Substitutions in a nanobody against a Clostridium DUF6483 family protein

The target is a DUF6483 family protein from Clostridium: MDIEKIIKDIGKVGAKVLLNKNEKKRESVEFGQVNSIEILKGVLKRLVEEKNYSKAEDILFNELENKTSEELYNIAVEFYNLLLEKSDDDLKGGNFSKEEAQQGLEDIKRFKK

The starting nanobody, numbered sequentially rather than by an antibody scheme, is: QVQLQESGGGLVQAGGSLRLSCAASGRTLRRYGMGWFRQAPGKEREFVAAVSRNGGSTYYADSVKGRFTISRDNAKNTVFLQMNSLKPEDTAVYYCAGPLLLRGPLEEEEVAYWGKGTQVTVSS

Structure prediction before any mutation:
């Protein structure tokens, strides 16, 4: 389990997304264990809502390069499909494009095995 | 469709410095490692330096360690090679290259894009 690694990577890339955010309203679960996949999903979702697509992508690739899994690969596919559902204007507003999203969806195949 | 364009080459005296730049167009390369290779006349192309996609890891050929520094600026889709303490043996055409997979031995066959090269000549 790479929970401490995920937390460190999140802290290095997005300082404002530390584990003390509102998403941590389920703090009783945190006393037993933190689900690193759910933390990652929350961070990615928030960055996409903020139109910070490139930072979300960087965090995702940091995790993929560190340790891949079927779950993490599926998260990456879901991430790019979410971006491909957005309008061209939404993506452009975050300095991104559908072409980049399609390239990203192809680029993550190297982690599928 | 991807164009890699090197600049910054030229003639310099031994002991001098040059900074090479490689700008990419047509595709964002921030998801891949990038690198520099060089080829002297009559010799095979050889690895010089590589940098991971986020700049966190760098790799150098033994012949350039301590003298060359690779870096990247992903916002500008650009890779740099700072070359200090240049020697006549560094004379070559320098190529920007990528994507590189930095998970094992570097193989030229796995490089999808090469720049056209920039000449570096170091006089004695």
């Amino acid at each position: 389990m790479d929970i401490e690694k995920i937390i460190k990577d999140i802290g290095k890339v997005g300082a404002k997304v530390l584990l003390n955010k509102n998403e941590k309203k389920r703090e009783s679960v945190e006393f037993g264990q933190v689900n690193s996949i759910e933390i990652l999903k929350g961070v990615l979702k928030r960055l996409v809502e903020e139109k910070n697509y490139s930072k979300a992508e960087d965090i995702l690739f940091n995790e993929l390069e560190n340790k891949t899994s079927e779950e993490l690969y599926n998260i990456a596919v879901e991430f790019y499909n979410l971006l491909l559902e957005k309008s061209d204007d939404d993506l452009k507003g975050g300095n991104f494009s559908k072409e980049e999203a399609q390239q990203g969806l192809e680029d993550i195949k190297r982690f599928k095995k | 469709q991807v164009q890699l364009q090197e600049s910054g080459g030229g003639l310099v005296q031994a002991g001098g410095s040059l900074r090479l730049s490689c700008a990419a167009s047509g595709r964002t390369l921030r998801r891949y490692g990038m690198g520099w290779f060089r080829q002297a006349p009559g010799k095979e192309r050889e690895f010089v330096a590589a940098v991971s996609r986020n700049g966190g890891s760098t790799y150098y050929a033994d012949s350039v360690k301590g003298r060359f520094t690779i870096s990247r600026d992903n916002a500008k889709n650009t890779v740099f090679l700072q070359m200090n303490s240049l020697k006549p043996e560094d004379t070559a055409v320098y190529y920007c290259a990528g994507p590189l997979l930095l998970r094992g031995p570097l193989e030229e066959e796995e490089v999808a894009y090469w720049g056209k090269g920039t000449q570096v000549t170091v006089s004695s």

All structures and outcomes here are computed from models of the binding interface, not measured.

1. Can you tell me if R30H, in the nanobody's CDR1, compromises binding? Yes, predicted binding is weaker. Neither the starting design nor this candidate can be placed reliably on the target, so there are no contacts to explain the difference. The starting sequence remains the working design.

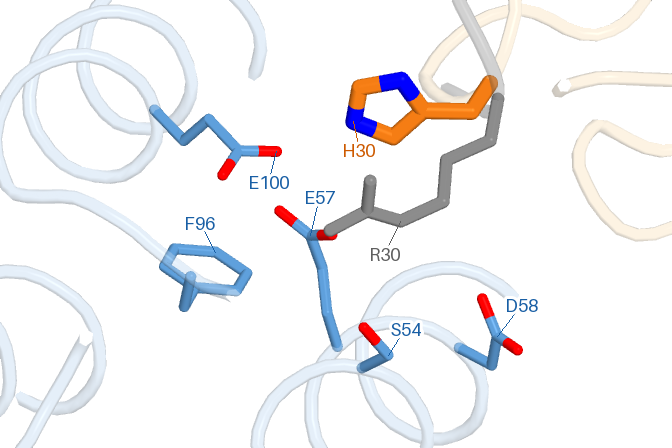
R30H is shown near target E57, D58 and E100, with the old side chain gray, the new one orange and target residues blue. The close-ups each come from a single predicted structure, whose polar contacts are dashed; the text goes by what most predictions agree on, which may be fewer bonds.

2. Do R27Y and R30M in CDR1, together with L101Q in CDR3, help or hurt? They are predicted to hurt. The nanobody's position is still uncertain, so we cannot say what these side chains touch or which one is responsible. None is kept.

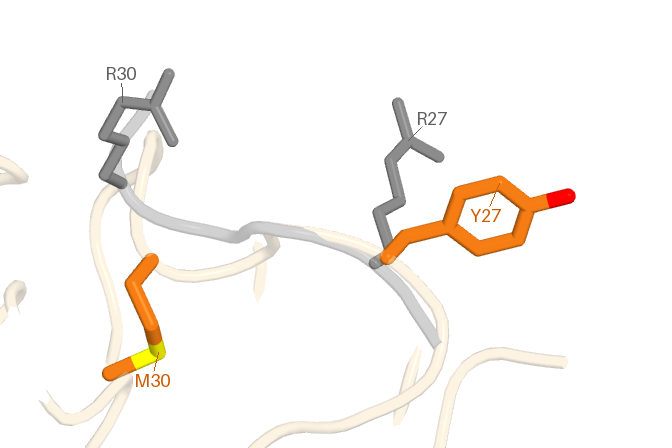
R30M and R27Y are shown with the designs superimposed and no target residue close enough to draw.

3. Do G26L in CDR1 and L101D in CDR3 improve complementarity with the target? Yes, predicted binding improves, and the model now settles on a definite arrangement. Binder D101 rests against target R110 and forms a salt bridge with it, a pairing of opposite charges that leucine cannot offer. Binder L26 has no consistent partner. The salt bridge is a plausible reason for the gain, but the substitutions arrive together and cannot be credited separately. Both enter the working design.

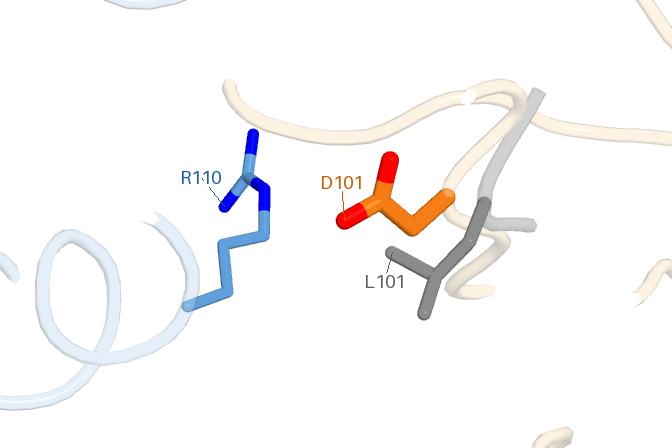
L101D is shown with target R110.

4. Would you expect R30H, with L100I and D101P in CDR3, to compromise binding? It does in the prediction, and severely. In the working design, binder R30 forms salt bridges with target E57 and E100, binder D101 pairs with target R110, and binder L100 makes no lasting contact. The candidate has no reliable placement. A mostly neutral histidine and an uncharged proline would give up those charge pairs, which may explain the loss. We keep the working design.

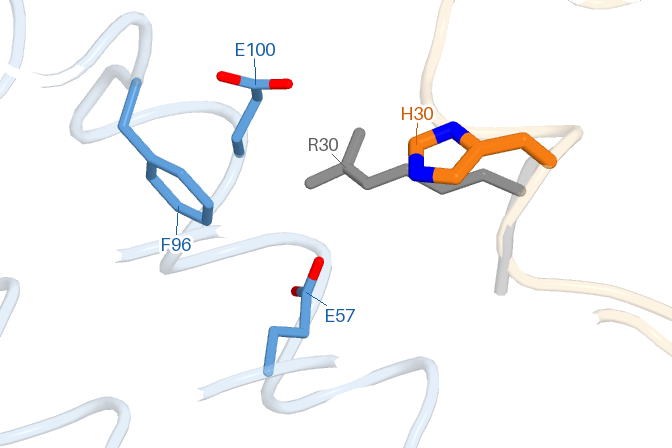
R30H is shown with target E57, F96 and E100, with the designs superimposed.

5. Do R30H and D101P help or hurt when binder L100 is left alone? They hurt badly in the model, and the placement is again uncertain. So the damage does not require L100I. The same salt bridges to target E57, E100 and R110 are at stake, and proline may also restrict the shape of CDR3, but we cannot divide the blame. The pair is set aside.

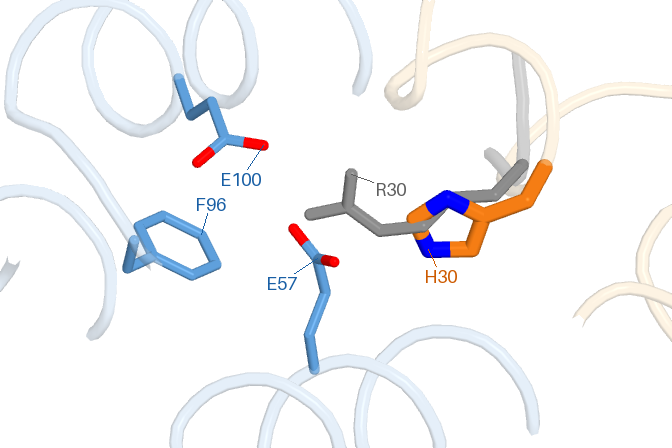
R30H is shown in an overlay of the designs, beside target E57, F96 and E100.

6. Does R103N, in CDR3, improve the fit at the interface? No, predicted binding worsens. Binder R103 hydrogen-bonds to the backbone of target R110 and lies against target F111, although it also brings its positive charge close to that of R110. Asparagine removes the like charge, yet the candidate cannot be placed with confidence. In this arrangement, arginine's reach seems to be worth the repulsion, and the working design is unchanged.

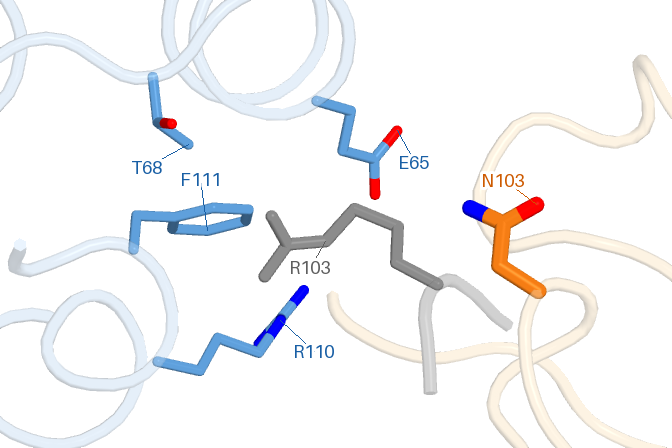
R103N is shown with target E65, T68, R110 and F111.

7. Does R103N compromise binding when it comes with P99A and L100I, also in CDR3? It doesn't; the combination strengthens predicted binding, and the nanobody shifts on the target. Binder I100 nestles against target D107, R110 and F111, where L100 had no steady partner. Binder N103 gives up the arginine's contacts, and binder position 99 makes no regular contact before or after.

With the shift, the binder's framework residue V2 gains packing and a backbone hydrogen bond with target Q103, and binder L26 reaches target E99. Binder R31 loses its packing on target D107 and its backbone hydrogen bond to target R110, and binder Y32 also leaves R110. Removing proline may free the loop to seat the branched isoleucine, making the arginine dispensable, though no candidate isolates that effect. All three substitutions are carried forward.

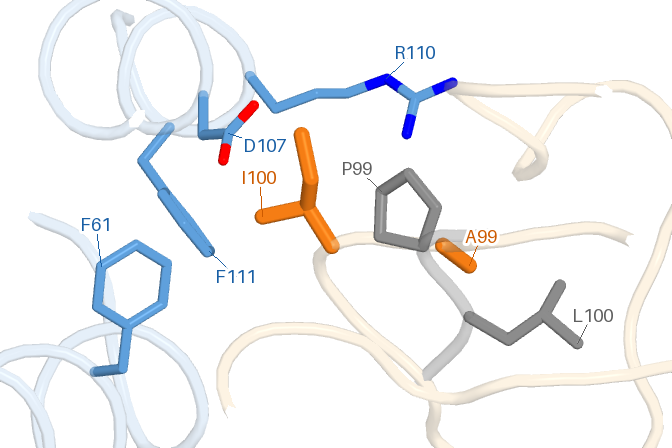
L100I and P99A are shown with target F61, D107, R110 and F111, with the designs superimposed.

8. On this background, does R30H help or hurt? It helps, with a large predicted gain. Binder R30 goes into this comparison with a hydrogen bond to target S54 and salt bridges to target E57 and D58. Histidine instead sits against E57 and hydrogen-bonds to it. Meanwhile, binder L26 and R27 gain packing on target E100, and binder I100 gains a backbone hydrogen bond to target R110. A hydrogen bond from binder R27 to target N95 is lost, as is the packing of binder R31 on target E57.

The shorter side chain may let the surrounding loops settle more snugly. Since the same substitution hurts the starting sequence, its value evidently depends on the rest of the nanobody. H30 joins the working design.

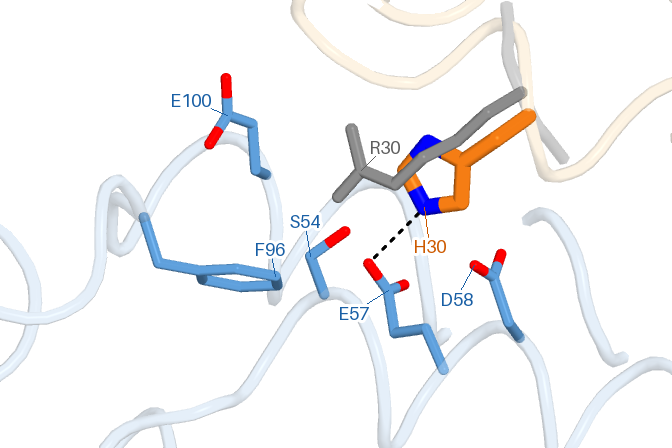
R30H is shown with target S54, E57, D58, F96 and E100.

9. Do R27Y in CDR1 and R53D in CDR2 improve complementarity? No, modelled binding is far worse, with no dependable placement. Binder R27 lies along target N95 and E100, making hydrogen bonds through backbone atoms and a salt bridge to E100. Binder R53 leans on target F61 and E65, hydrogen-bonds to target N62 and forms a salt bridge with E65. Removing these positive charges and adding a negative one probably suits this acidic surface poorly. Both arginines stay.

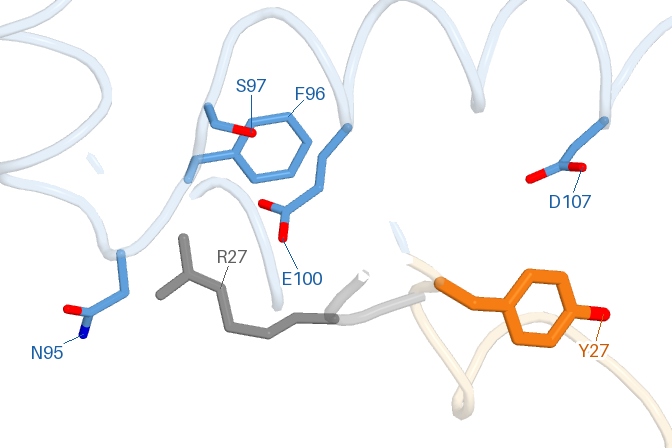
R27Y is shown near target N95, F96 and E100, with the designs superimposed.

10. Can you tell me if D101K compromises binding? Yes, predicted binding falls. In the present arrangement, binder D101 packs against target F111 and sits near the like charge of target E65, so a positive side chain looks attractive. But lysine only grazes target E65 and T68, the F111 packing disappears, and binder I100 loses its backbone hydrogen bond to target R110. Reversing the charge apparently gains too little to repay the lost fit, so D101 stays.

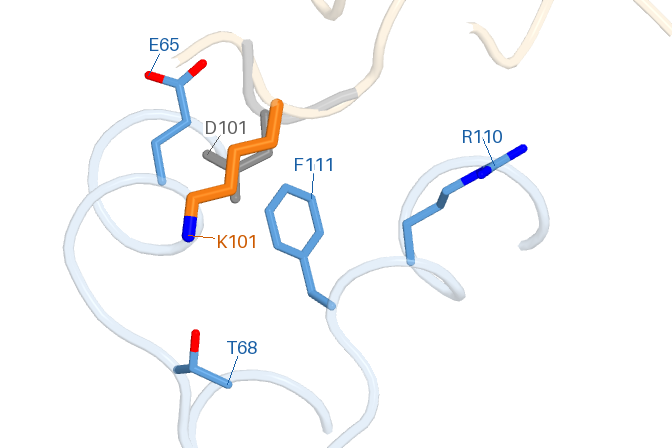
D101K is shown with target E65, T68, R110 and F111.

11. Do D101G and Y113D, both in CDR3, help or hurt? They are predicted to hurt a great deal. Binder G101 merely brushes target E65 and F111. Binder Y113 hydrogen-bonds to target Q103 and D107, whereas the shorter, negative aspartate finds no stable partner. The backbone hydrogen bonds from binder V2 to target Q103 and from binder I100 to target R110 also go. Either substitution could contribute, and neither is kept.

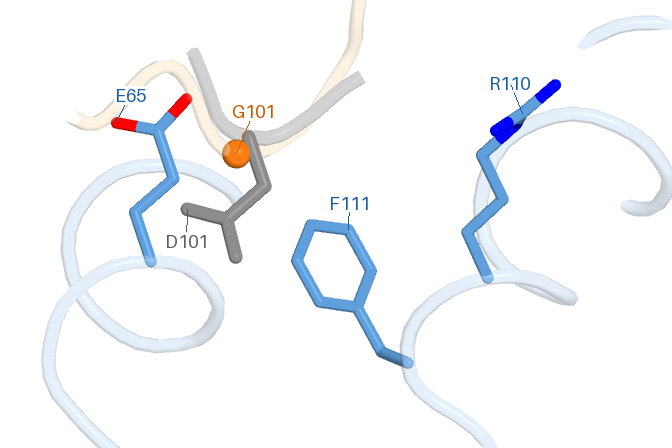
D101G is shown with target E65, R110 and F111.

12. Does R53K, in CDR2, make a better match to the target? No, computed binding drops sharply, and the nanobody's position becomes uncertain. Lysine keeps the positive charge, so charge alone is not enough here. Arginine's flat guanidinium group offers a broader surface and several hydrogen-bonding directions, which probably helps it engage target F61, N62 and E65 at once. Binder R53 is retained.

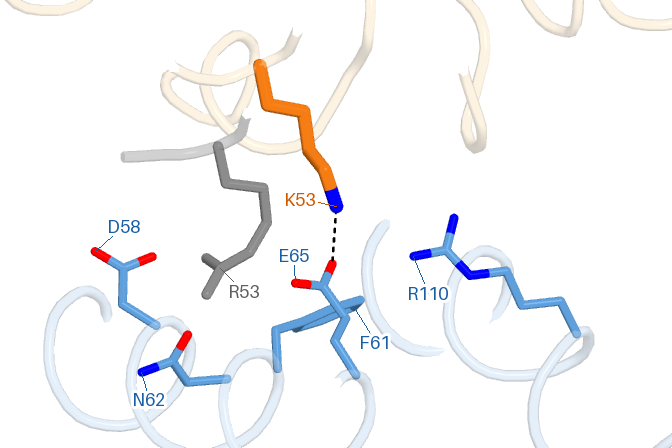
R53K is shown with target D58, F61, N62, E65 and R110.

13. Would R27E and Y32G in CDR1, with I100S in CDR3, compromise binding? Yes, the predicted loss is large, and no clear arrangement emerges. Glutamate puts a negative charge where binder R27 pairs with target E100. Glycine removes the binder Y32 side chain, which touches and hydrogen-bonds to target D107. Serine offers little of the nonpolar bulk that binder I100 sets against target D107, R110 and F111. Each is a plausible cause, and all are discarded.

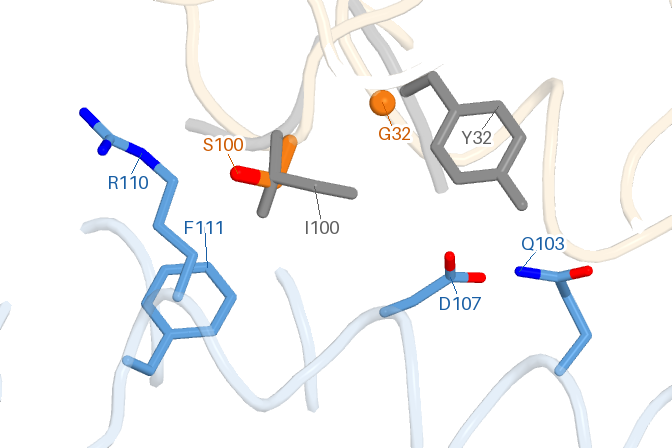
I100S and Y32G are shown with target Q103, D107, R110 and F111, with the designs superimposed.

14. Does Y113W help or hurt? It hurts predicted binding greatly, leaving no trustworthy placement. Tryptophan is still aromatic, but it is bulkier and lacks tyrosine's hydroxyl. It probably cannot reproduce the hydrogen bonds to target Q103 and D107, and the working design keeps Y113.

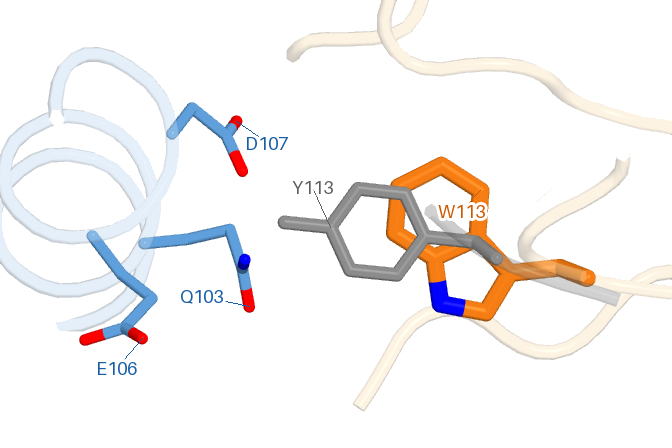
Y113W is shown with target Q103, E106 and D107.

15. Does R31N, in CDR1, improve complementarity? No, expected binding is much weaker. Binder R31 spans target E57 and D107 with salt bridges, rests on target F61 and hydrogen-bonds to the backbone of target E100. The candidate cannot be positioned reliably, but a short, neutral asparagine presumably lacks both the reach and the charge for that role. The arginine stays.

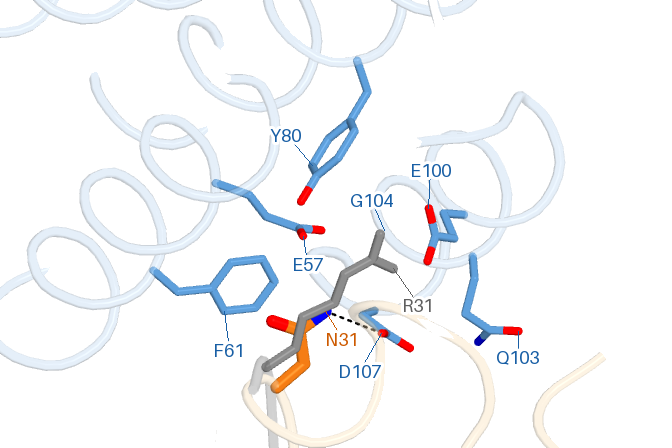
R31N is shown among target residues including E57, F61, E100 and D107.

16. Can you tell me if T28N, also in CDR1, compromises binding? Yes, and by a wide margin in the model. Binder T28 fits against target E100, while asparagine only skims target E100 and Q103. Packing is also lost between binder V2 and target Q103 and between binder R27 and target E100, along with the backbone hydrogen bond from binder I100 to target R110. Binder R31 gains packing on target E57, apparently too little to compensate. Threonine's compact, branched shape may help seat the whole loop, and it is kept.

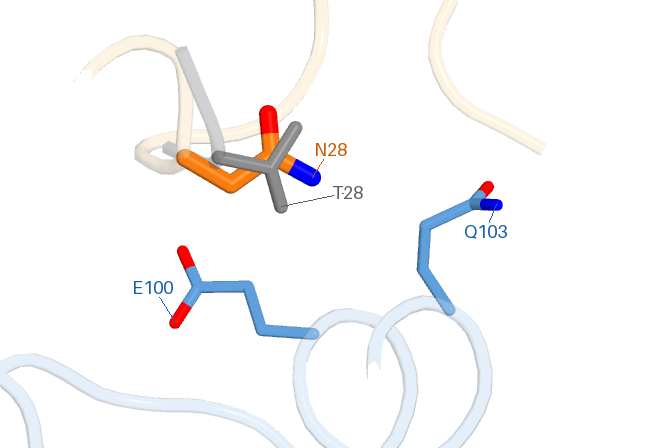
T28N is shown with target E100 and Q103.

17. Do R27M, T28I and Y113F help or hurt? Together they hurt predicted binding severely. Binder M27 keeps the backbone hydrogen bond to target E100 but loses the salt bridge, the packing and the link to target N95. Binder I28 and F113 make no sustained contact. Binder V2 also loses its backbone hydrogen bond to target Q103, and binder I100 its packing on target D107. Binder R31 gains a backbone hydrogen bond to target R110, and binder D101 is no longer close to target E65, but these changes do not rescue the candidate. The nonpolar replacements, taken together, seem ill suited to this polar patch and are dropped.

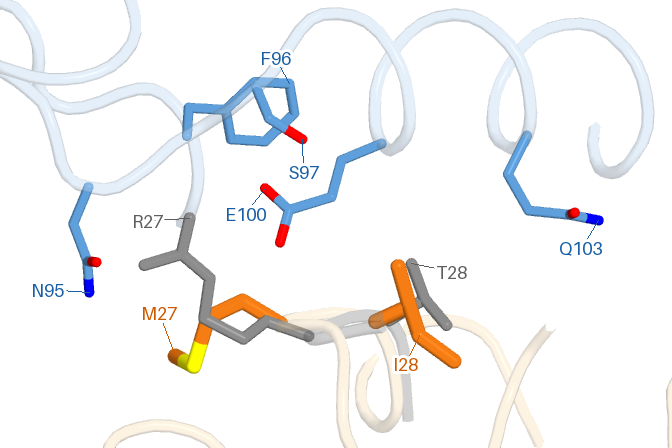
R27M and T28I are shown near target N95, E100 and Q103.

The best design overall is candidate 8, which carries G26L, R30H, P99A, L100I, L101D and R103N. It has a confidently modelled interface and is predicted to bind far better than the starting nanobody. Its sequence is: QVQLQESGGGLVQAGGSLRLSCAASLRTLHRYGMGWFRQAPGKEREFVAAVSRNGGSTYYADSVKGRFTISRDNAKNTVFLQMNSLKPEDTAVYYCAGAIDLNGPLEEEEVAYWGKGTQVTVSS

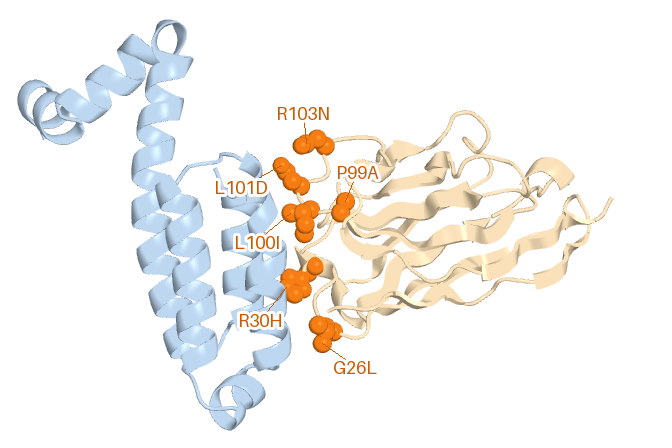
The whole final complex is shown with the target pale blue, the binder pale orange and the side chains that differ from the start as orange spheres.

So what does this target want from a binder? Its site is largely helical and acidic, and the predictions favor arginines that combine charge, packing and hydrogen bonding. The clearest cases are binder R31, between target E57 and D107, and binder R53, at target F61, N62 and E65. Binder R27, facing target N95 and E100, appears to do similar work, although it is only ever changed in combination.

Around these, the predictions favor polar side chains of particular shapes: binder T28 against target E100, binder Y113 with its hydroxyl toward target Q103 and D107, and, with the other retained substitutions in place, binder H30 at target E57. Toward target R110 and F111, they favor a branched nonpolar residue at binder position 100, with aspartate preferred to lysine beside it. Binder V2, L26 and Y32 add contacts whose separate worth is untested.

The predictions argue against neutralizing or reversing the arginines at binder positions 27, 31 and 53, replacing polar contacts wholesale with nonpolar side chains, and flipping a charge at the cost of packing. They also warn against assuming that similar residues are interchangeable, since R53K, Y113W and T28N each carry a large predicted penalty.